# Mutating a nanobody against a Lactococcus primase/polymerase

The target is a bifunctional DNA primase/polymerase from Lactococcus, possibly a single domain of it. Every structure and verdict on binding here comes from computation, not measurement.

Target sequence: MTPKEQALNCINRGFSVIAGYPAGKSERAIIKGSSSGSLDEITVSEWFDEIPNRNIMINLRNSGLICFDLDQHQNGQNGRSVFSRLWNEHSEGEILSTYVEKTPTGNGLHVFFKVPKELFSQPIVRELADGVEIKTHFTPIYPSKRTDGDYIPLND

Starting nanobody: QVQLQESGGGLVQAGGSLRLSCAASGRTLRGAAFAWFRQTPGKEREFVAAIFRPVGLTLYADSVKGRLTISRGNAKNTVSLQMNVLKPDDTAVYYCAAIKLYFTYHEYYWGQGTQVTVSS

Predicted structure:
Amino acid sequence: MTPKEQALNCINRGFSVIAGYPAGKSERAIIKGSSSGSLDEITVSEWFDEIPNRNIMINLRNSGLICFDLDQHQNGQNGRSVFSRLWNEHSEGEILSTYVEKTPTGNGLHVFFKVPKELFSQPIVRELADGVEIKTHFTPIYPSKRTDGDYIPLND
Amino acid sequence: QVQLQESGGGLVQAGGSLRLSCAASGRTLRGAAFAWFRQTPGKEREFVAAIFRPVGLTLYADSVKGRLTISRGNAKNTVSLQMNVLKPDDTAVYYCAAIKLYFTYHEYYWGQGTQVTVSS
């Protein structure tokens, strides 16, 4: 799937898209003035027609999304394990049913949820537990690339 | 298929406390966020507090921070709202909501509401 195809898919889901630069050390860099993102098909198509291998980001707040960023820290905390334990302990066997990506190092995950607007009107803690962070501004998504790896979907 | 029952409402003097409880019946309320809303006559329903129950993330309206606390209840599929230092302005019908969260949408399920009346 090309960055343009994914960007248009995101717009069709009501997700606000931000164009980044091609892969490099500063993979989170975005086109100046675009951080609010766009839902406009013409605007987004032009960004990726101009430079087809741009990284793609989602403006989480303007898309009504939160993203759990589950890290594997060098010194021991496994955010994936912590999140899994909390989920299993309190969900009564419910299978996690949402979009998940592997992050570029291959050790971390991004877990996305659509949330009601009321939850976004409040400050949200950045760190829920050791290794479990919550992103609410913007984040790269598949098929974005970094020099140390790619964003890889684990489901559709 | 999801049924919510609120309890713990009533009449209390200003400065007093109440503890509201919300119990989900049935076994389909898994992975849900829970929220409390309140409504006074002539006004729209107002957000009070929420908990994403699986991971324990809590959120509060500014008007209630420090006085109201949402938490997981002791019983299975329950949440609580501890209400302290109550003011007459807290008088309202309090509704429990369950909110199923998905990737592209969410669904609300509402309780019947419980009256809280704070007298001066």

Residues are numbered sequentially along each chain, without an antibody numbering scheme. The binder's CDR2 loop lies on a largely hydrophobic target surface that includes F68, W87, F113 and L128. CDR3 runs along target K114 to P116 and reaches F15, Y99 and F112. CDR1 sits by target E92 and E94, while framework residues meet target H90, E118 and Q122.

Each mutant is made from the best design so far and compared with it. Its mutations carry forward only if predicted binding improves.

## F52H and Y102N

Problem: How do F52H and Y102N affect the predicted favourability of binding?

Solution: It drops sharply. In CDR2, F52 rests against target F68, W87 and F113, and in CDR3, Y102 makes a backbone hydrogen bond with target K114. The mutant cannot be placed reliably, so its contacts are unknown. Polar histidine may suit that aromatic patch poorly, but either mutation could be responsible.

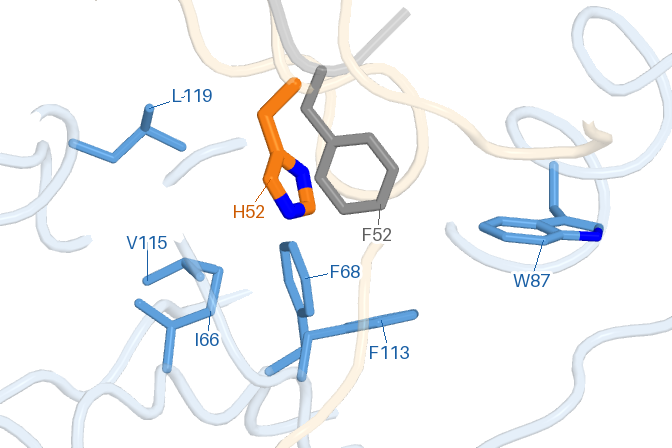
F52H near target F68, W87 and F113, with the mutant laid onto the earlier pose (old side chain gray, new orange, target residues blue). The close-ups each come from a single predicted structure, whose polar contacts are dashed; the discussion ignores those that don't recur across predictions.

## F52M and H106Q

Problem: Briefly, how do F52M and H106Q change predicted binding?

Solution: They erode it severely. M52 leaves the three target aromatics for V115 and L119. In CDR3, H106 lies along target K114, V115 and P116, whereas Q106 packs only against P116 and hydrogen bonds to the V115 backbone. Losing two flat rings plausibly loosens the fit.

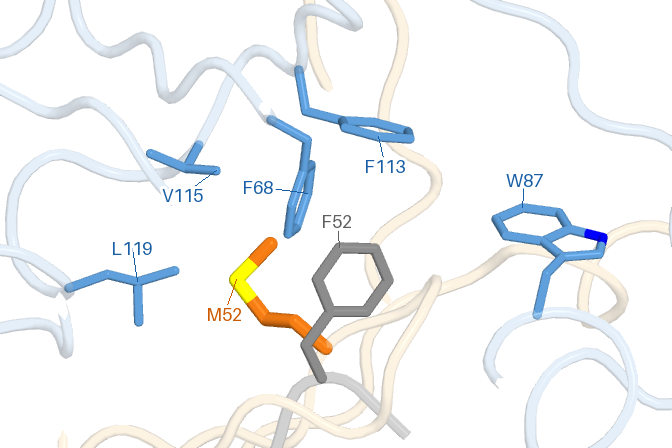
F52M with target F68, W87, F113, V115 and L119.

## F103H

Problem: Is F103H likely to reinforce the interaction?

Solution: No, it is predicted to weaken it. F103 in CDR3 nestles among target F15, L65, Y99 and F112, with a backbone hydrogen bond to T98. Histidine keeps that bond but loses F15 and L65. A smaller, more polar ring probably fills this hydrophobic pocket less well.

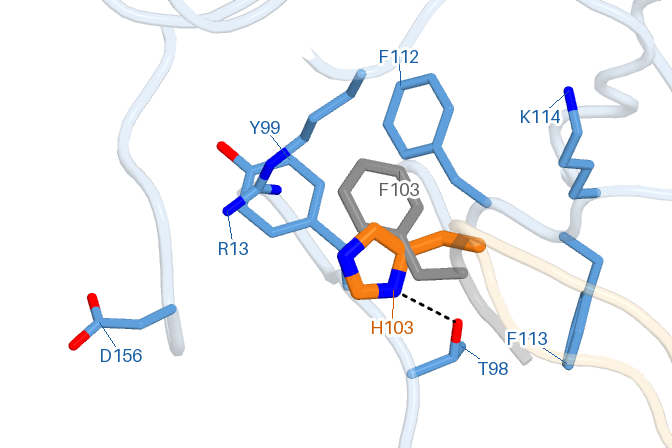
F103H with target T98, Y99 and F112.

## R30H and R53I

Problem: Do R30H and R53I undermine the best design so far?

Solution: No, predicted binding keeps pace. In CDR1, R30 lies against target E92 and E94, while H30 meets W87, S91 and E94 to L96, hydrogen bonding to W87 and the I95 backbone. In CDR2, I53 presses on target H90, which R53 only grazes. The gains may be offset as binder F52 loses target W87 and binder L59 loses target I124.

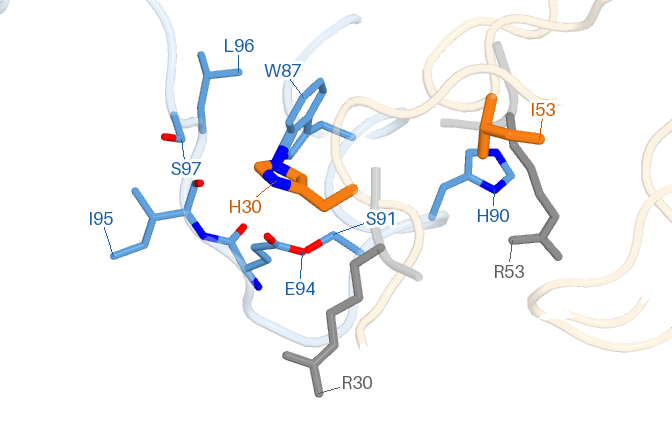
R30H and R53I with target W87, H90, E94 and I95.

## F103E

Problem: Is F103E predicted to improve on the best design so far?

Solution: No, it is a large step backward. Glutamate only skims the pocket that phenylalanine fills, and the backbone bonds to target T98 and K114 both disappear. Burying a charge is costly, which probably keeps this side chain out.

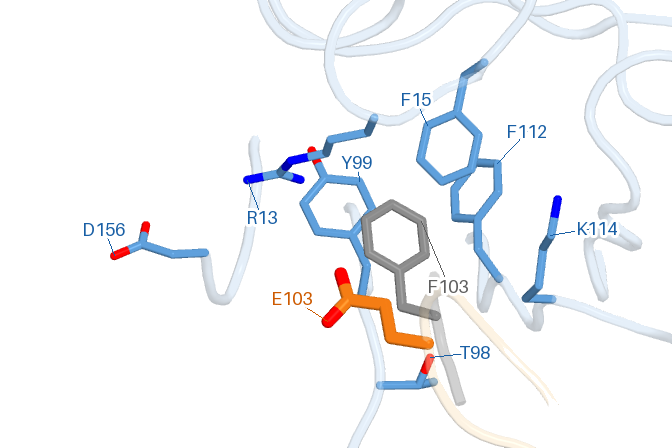
F103E with target R13, F15, Y99 and F112.

## A33V and Y102G

Problem: Would you regret ordering A33V with Y102G?

Solution: No, predicted binding improves, and both mutations carry forward. Position 33 in CDR1 has no lasting target contact as either residue. G102 keeps the bond to target K114, which needs no side chain, and binder G31 gains a backbone hydrogen bond to target E94. The loops may settle better, but the contacts do not show which mutation helps.

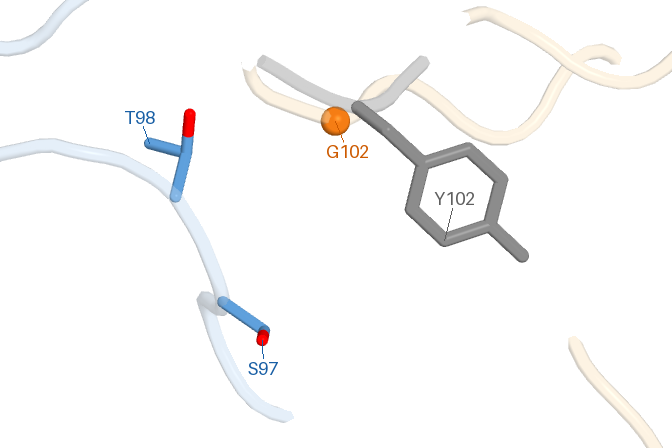
Y102G beside target S97 and T98.

## A32Q and Y105N

Problem: What do A32Q and Y105N do to the predicted favourability of binding?

Solution: It falls steeply. Position 32 in CDR1 still rests on target W87, and position 105 in CDR3 still just brushes target K114. Binder R30 and K100 gain salt bridges to target E94, while binder G31 loses its bond there. These shifts do not readily explain so large a loss.

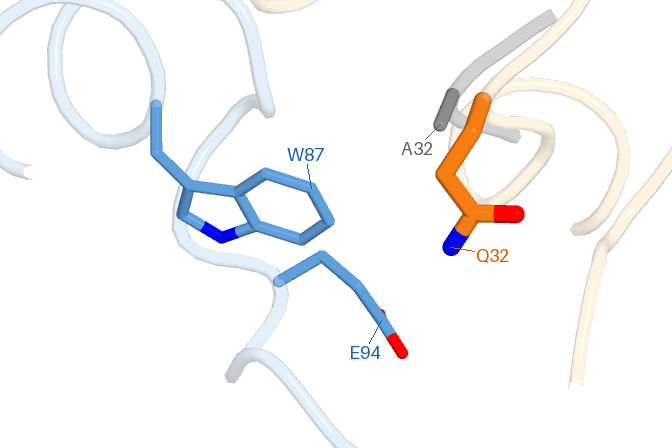
A32Q with target W87 and E94.

## F52H and L57F

Problem: How do F52H and L57F change predicted binding?

Solution: They erode it. H52 keeps target F68 but loses W87 and F113. Also in CDR2, F57 trades leucine's contact with target I124 for I66, F68, L128 and I134. Every mutant that replaces F52 fares worse, suggesting that its nonpolar ring matters, though none changes it alone.

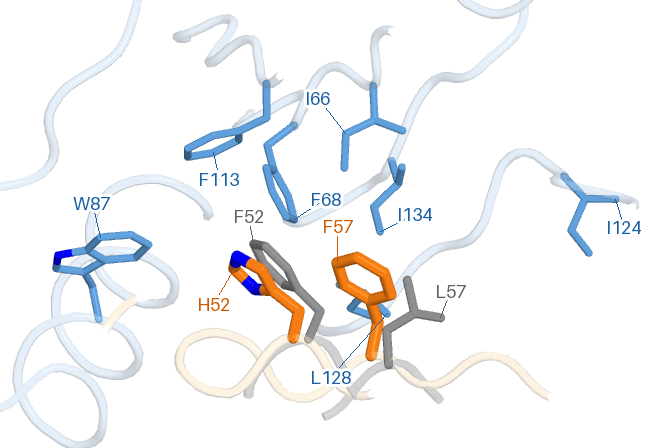
L57F and F52H with target F68, W87, F113, L128 and I134.

## A32N

Problem: Is A32N likely to reinforce the interaction?

Solution: No, predicted binding stays about the same. Alanine rests on target W87, whereas asparagine only skirts W87 and F113. Binder K100 gains a salt bridge to target E94 as binder G31 loses its bond there, perhaps an even trade.

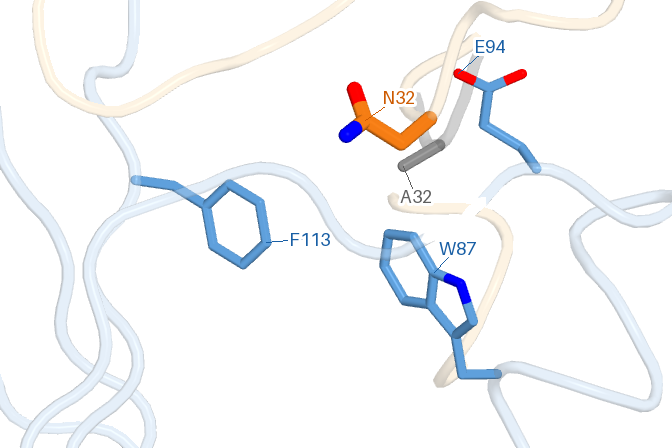
A32N with target W87, E94 and F113.

## R30N and T104Y

Problem: Do R30N and T104Y undermine the best design so far?

Solution: Yes, predicted binding declines. N30 gives up arginine's packing and hydrogen bond at target E92 for bonds to E94 and the I95 backbone. In CDR3, Y104 keeps threonine's contacts with target R13 and F15 and adds a hydrogen bond to R13. The contacts leave the decline unexplained.

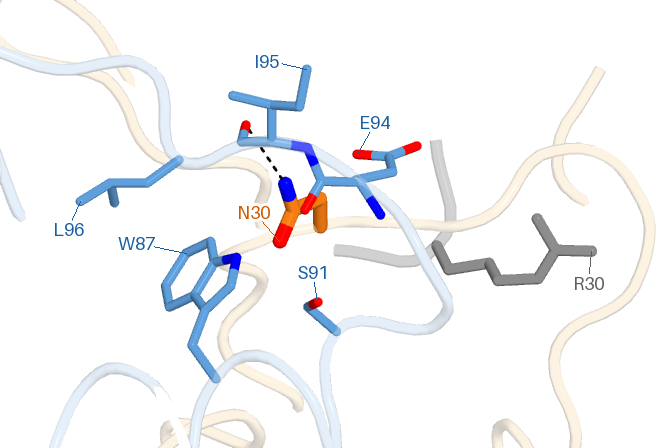
R30N near target W87, E94 and I95, with the old binder laid onto the new pose.

## L29H and R53F

Problem: Are L29H and R53F predicted to be an improvement?

Solution: No, the mutant is roughly equal. H29 in CDR1 settles against target E92 and E94, where leucine only grazes E94, and F53 gains firmer contact with target H90. Binder R30 and G31 lose contacts with those same glutamates, which may cancel the benefit.

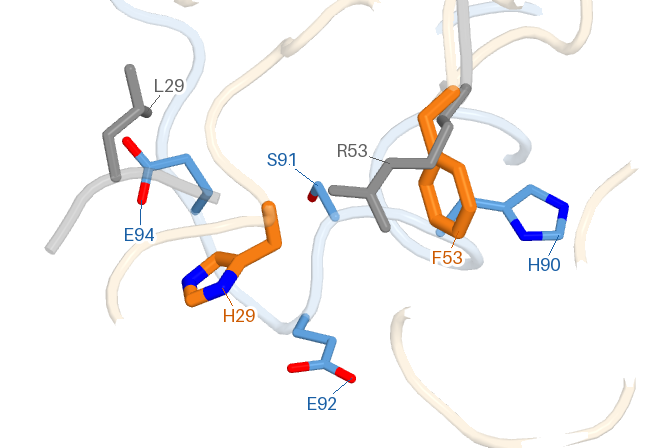
L29H and R53F near target H90, E92 and E94, with the old binder laid onto the new pose.

## L29I

Problem: Would you regret ordering L29I?

Solution: Not really, as predicted binding is essentially unchanged. Leucine hardly reaches target E94, and isoleucine makes no lasting contact. A conservative swap at the rim probably has little to disturb.

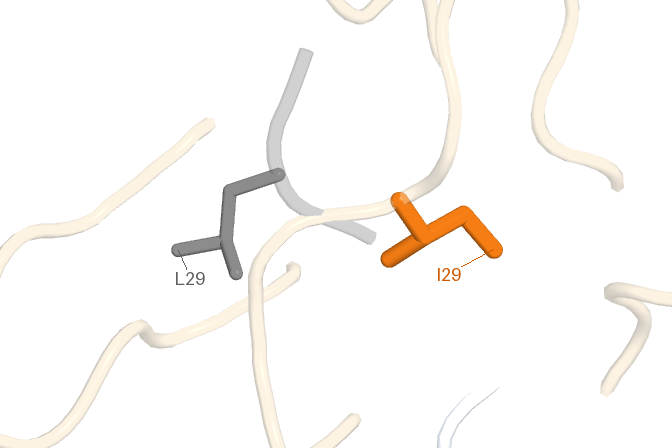
L29I, with the old binder laid onto the new pose and no target residue close enough to draw.

## F103I

Problem: How does F103I affect the predicted favourability of binding?

Solution: It goes down sharply. Isoleucine still meets target F15, Y99 and F112 and adds L65, but the backbone bond to T98 is lost. Hydrophobicity alone seems insufficient: a branched side chain may seat the loop differently from a flat ring.

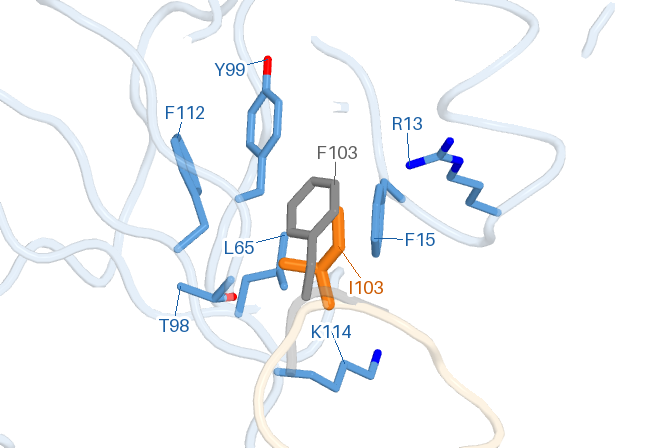
F103I with target F15, L65, T98, Y99 and F112.

## F103Y and Y105N

Problem: Briefly, how do F103Y and Y105N change predicted binding?

Solution: They erode it greatly. Y103 loses the pocket and the bond to target T98, merely brushing K114, while N105 loses its faint contact with K114. New salt bridges to target E92 and E94 do not compensate. The pocket may not accept a hydroxyl, but Y105N also appears in another much weaker mutant and could share the blame.

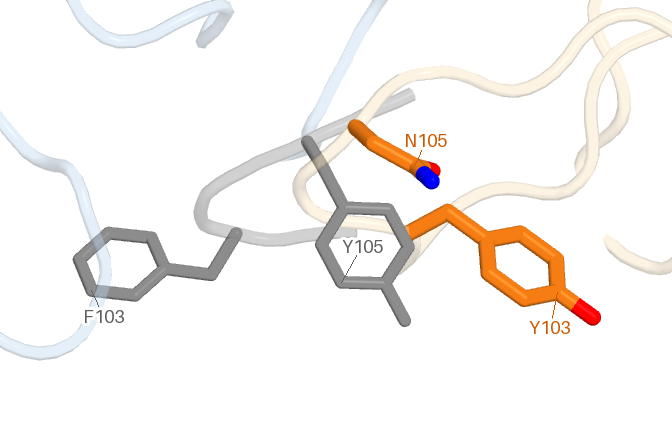
F103Y and Y105N, with the old binder laid onto the new pose and no target residue close enough to draw.

## L29R and L101W

Problem: Are L29R and L101W likely to reinforce the interaction?

Solution: No, they are predicted to undermine it badly. R29, like leucine, scarcely reaches target E94. In CDR3, L101 fits against target F113 and V115, whereas tryptophan keeps F113 and trades V115 for W87 and E94. Its bulk may shift the binder, since contacts with target H90 and I124 also vanish.

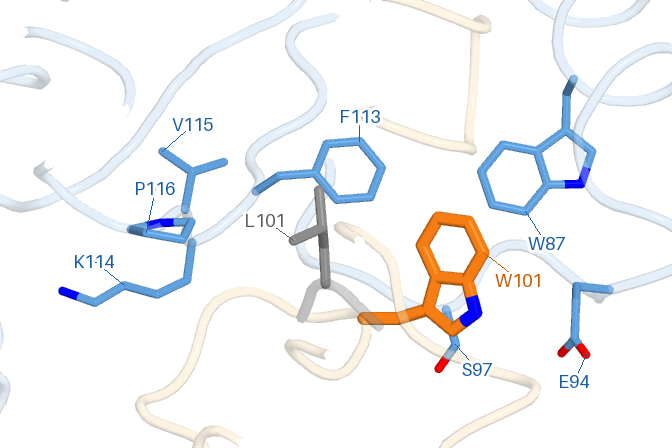
L101W with target W87, E94, F113 and V115.

## H106Y

Problem: Does H106Y undermine the best design so far?

Solution: No, it improves predicted binding and carries forward. Tyrosine lies along the same target residues as histidine: K114, V115 and P116. Its larger ring probably covers the proline and its neighbours' nonpolar atoms more fully. As the only mutation, it earns the credit.

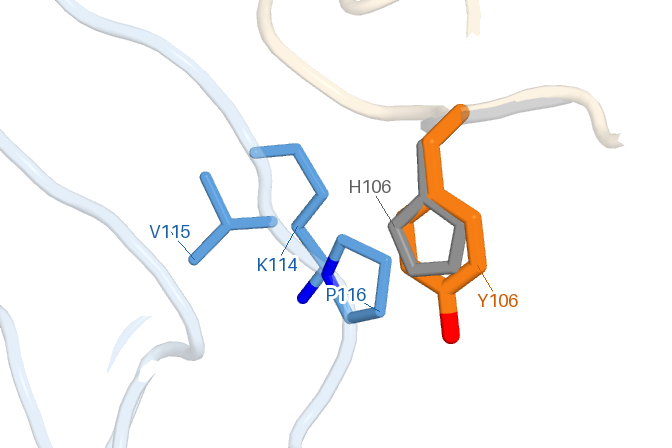
H106Y with target K114, V115 and P116.

## A32N and K100Y

Problem: Are A32N and K100Y predicted to be an improvement?

Solution: Yes, and both carry forward. Position 32 stays peripheral, brushing target F113 instead of W87 and E94. In CDR3, K100 has no lasting contact, but Y100 hydrogen bonds to target S97. Binder F47 and A50 also gain target L119, and binder V55 gains target L86. A32N alone is neutral in an earlier design, so K100Y is the likelier cause.

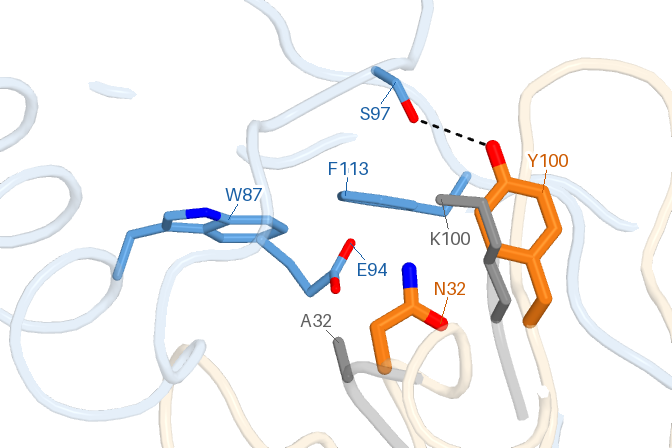
A32N and K100Y with target W87, E94, S97 and F113.

## The final design

The best design overall carries A32N, A33V, K100Y, Y102G and H106Y. Its interface is modelled with confidence, and it is predicted to bind far better than the start.

Final sequence: QVQLQESGGGLVQAGGSLRLSCAASGRTLRGNVFAWFRQTPGKEREFVAAIFRPVGLTLYADSVKGRLTISRGNAKNTVSLQMNVLKPDDTAVYYCAAIYLGFTYYEYYWGQGTQVTVSS

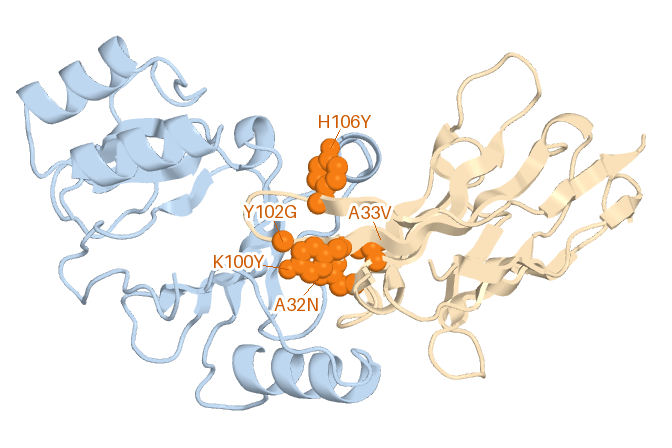
The final complex, with the target pale blue, the binder pale orange and side chains that differ from the start as orange spheres.

## What this target wants

The predictions favor phenylalanine at binder position 103, among target F15, Y99 and F112, and probably at 52, against target F68, W87 and F113. Hydrophobic binder residues V55, L57, L59 and L101 extend that packing. They also favor tyrosine at binder position 106, over target K114 to P116, and probably at 100, reaching target S97. Binder positions 102 and 103 supply backbone bonds to target K114 and T98, and glycine suffices at 102.

The modelled results argue against polar, charged or branched replacements for binder F103. With less certainty, they discourage replacing F52, enlarging L101 or putting asparagine at 105. Binder positions 29 and 53 tolerate some variety, but extra contacts with target E92 and E94 bring no reliable predicted gain.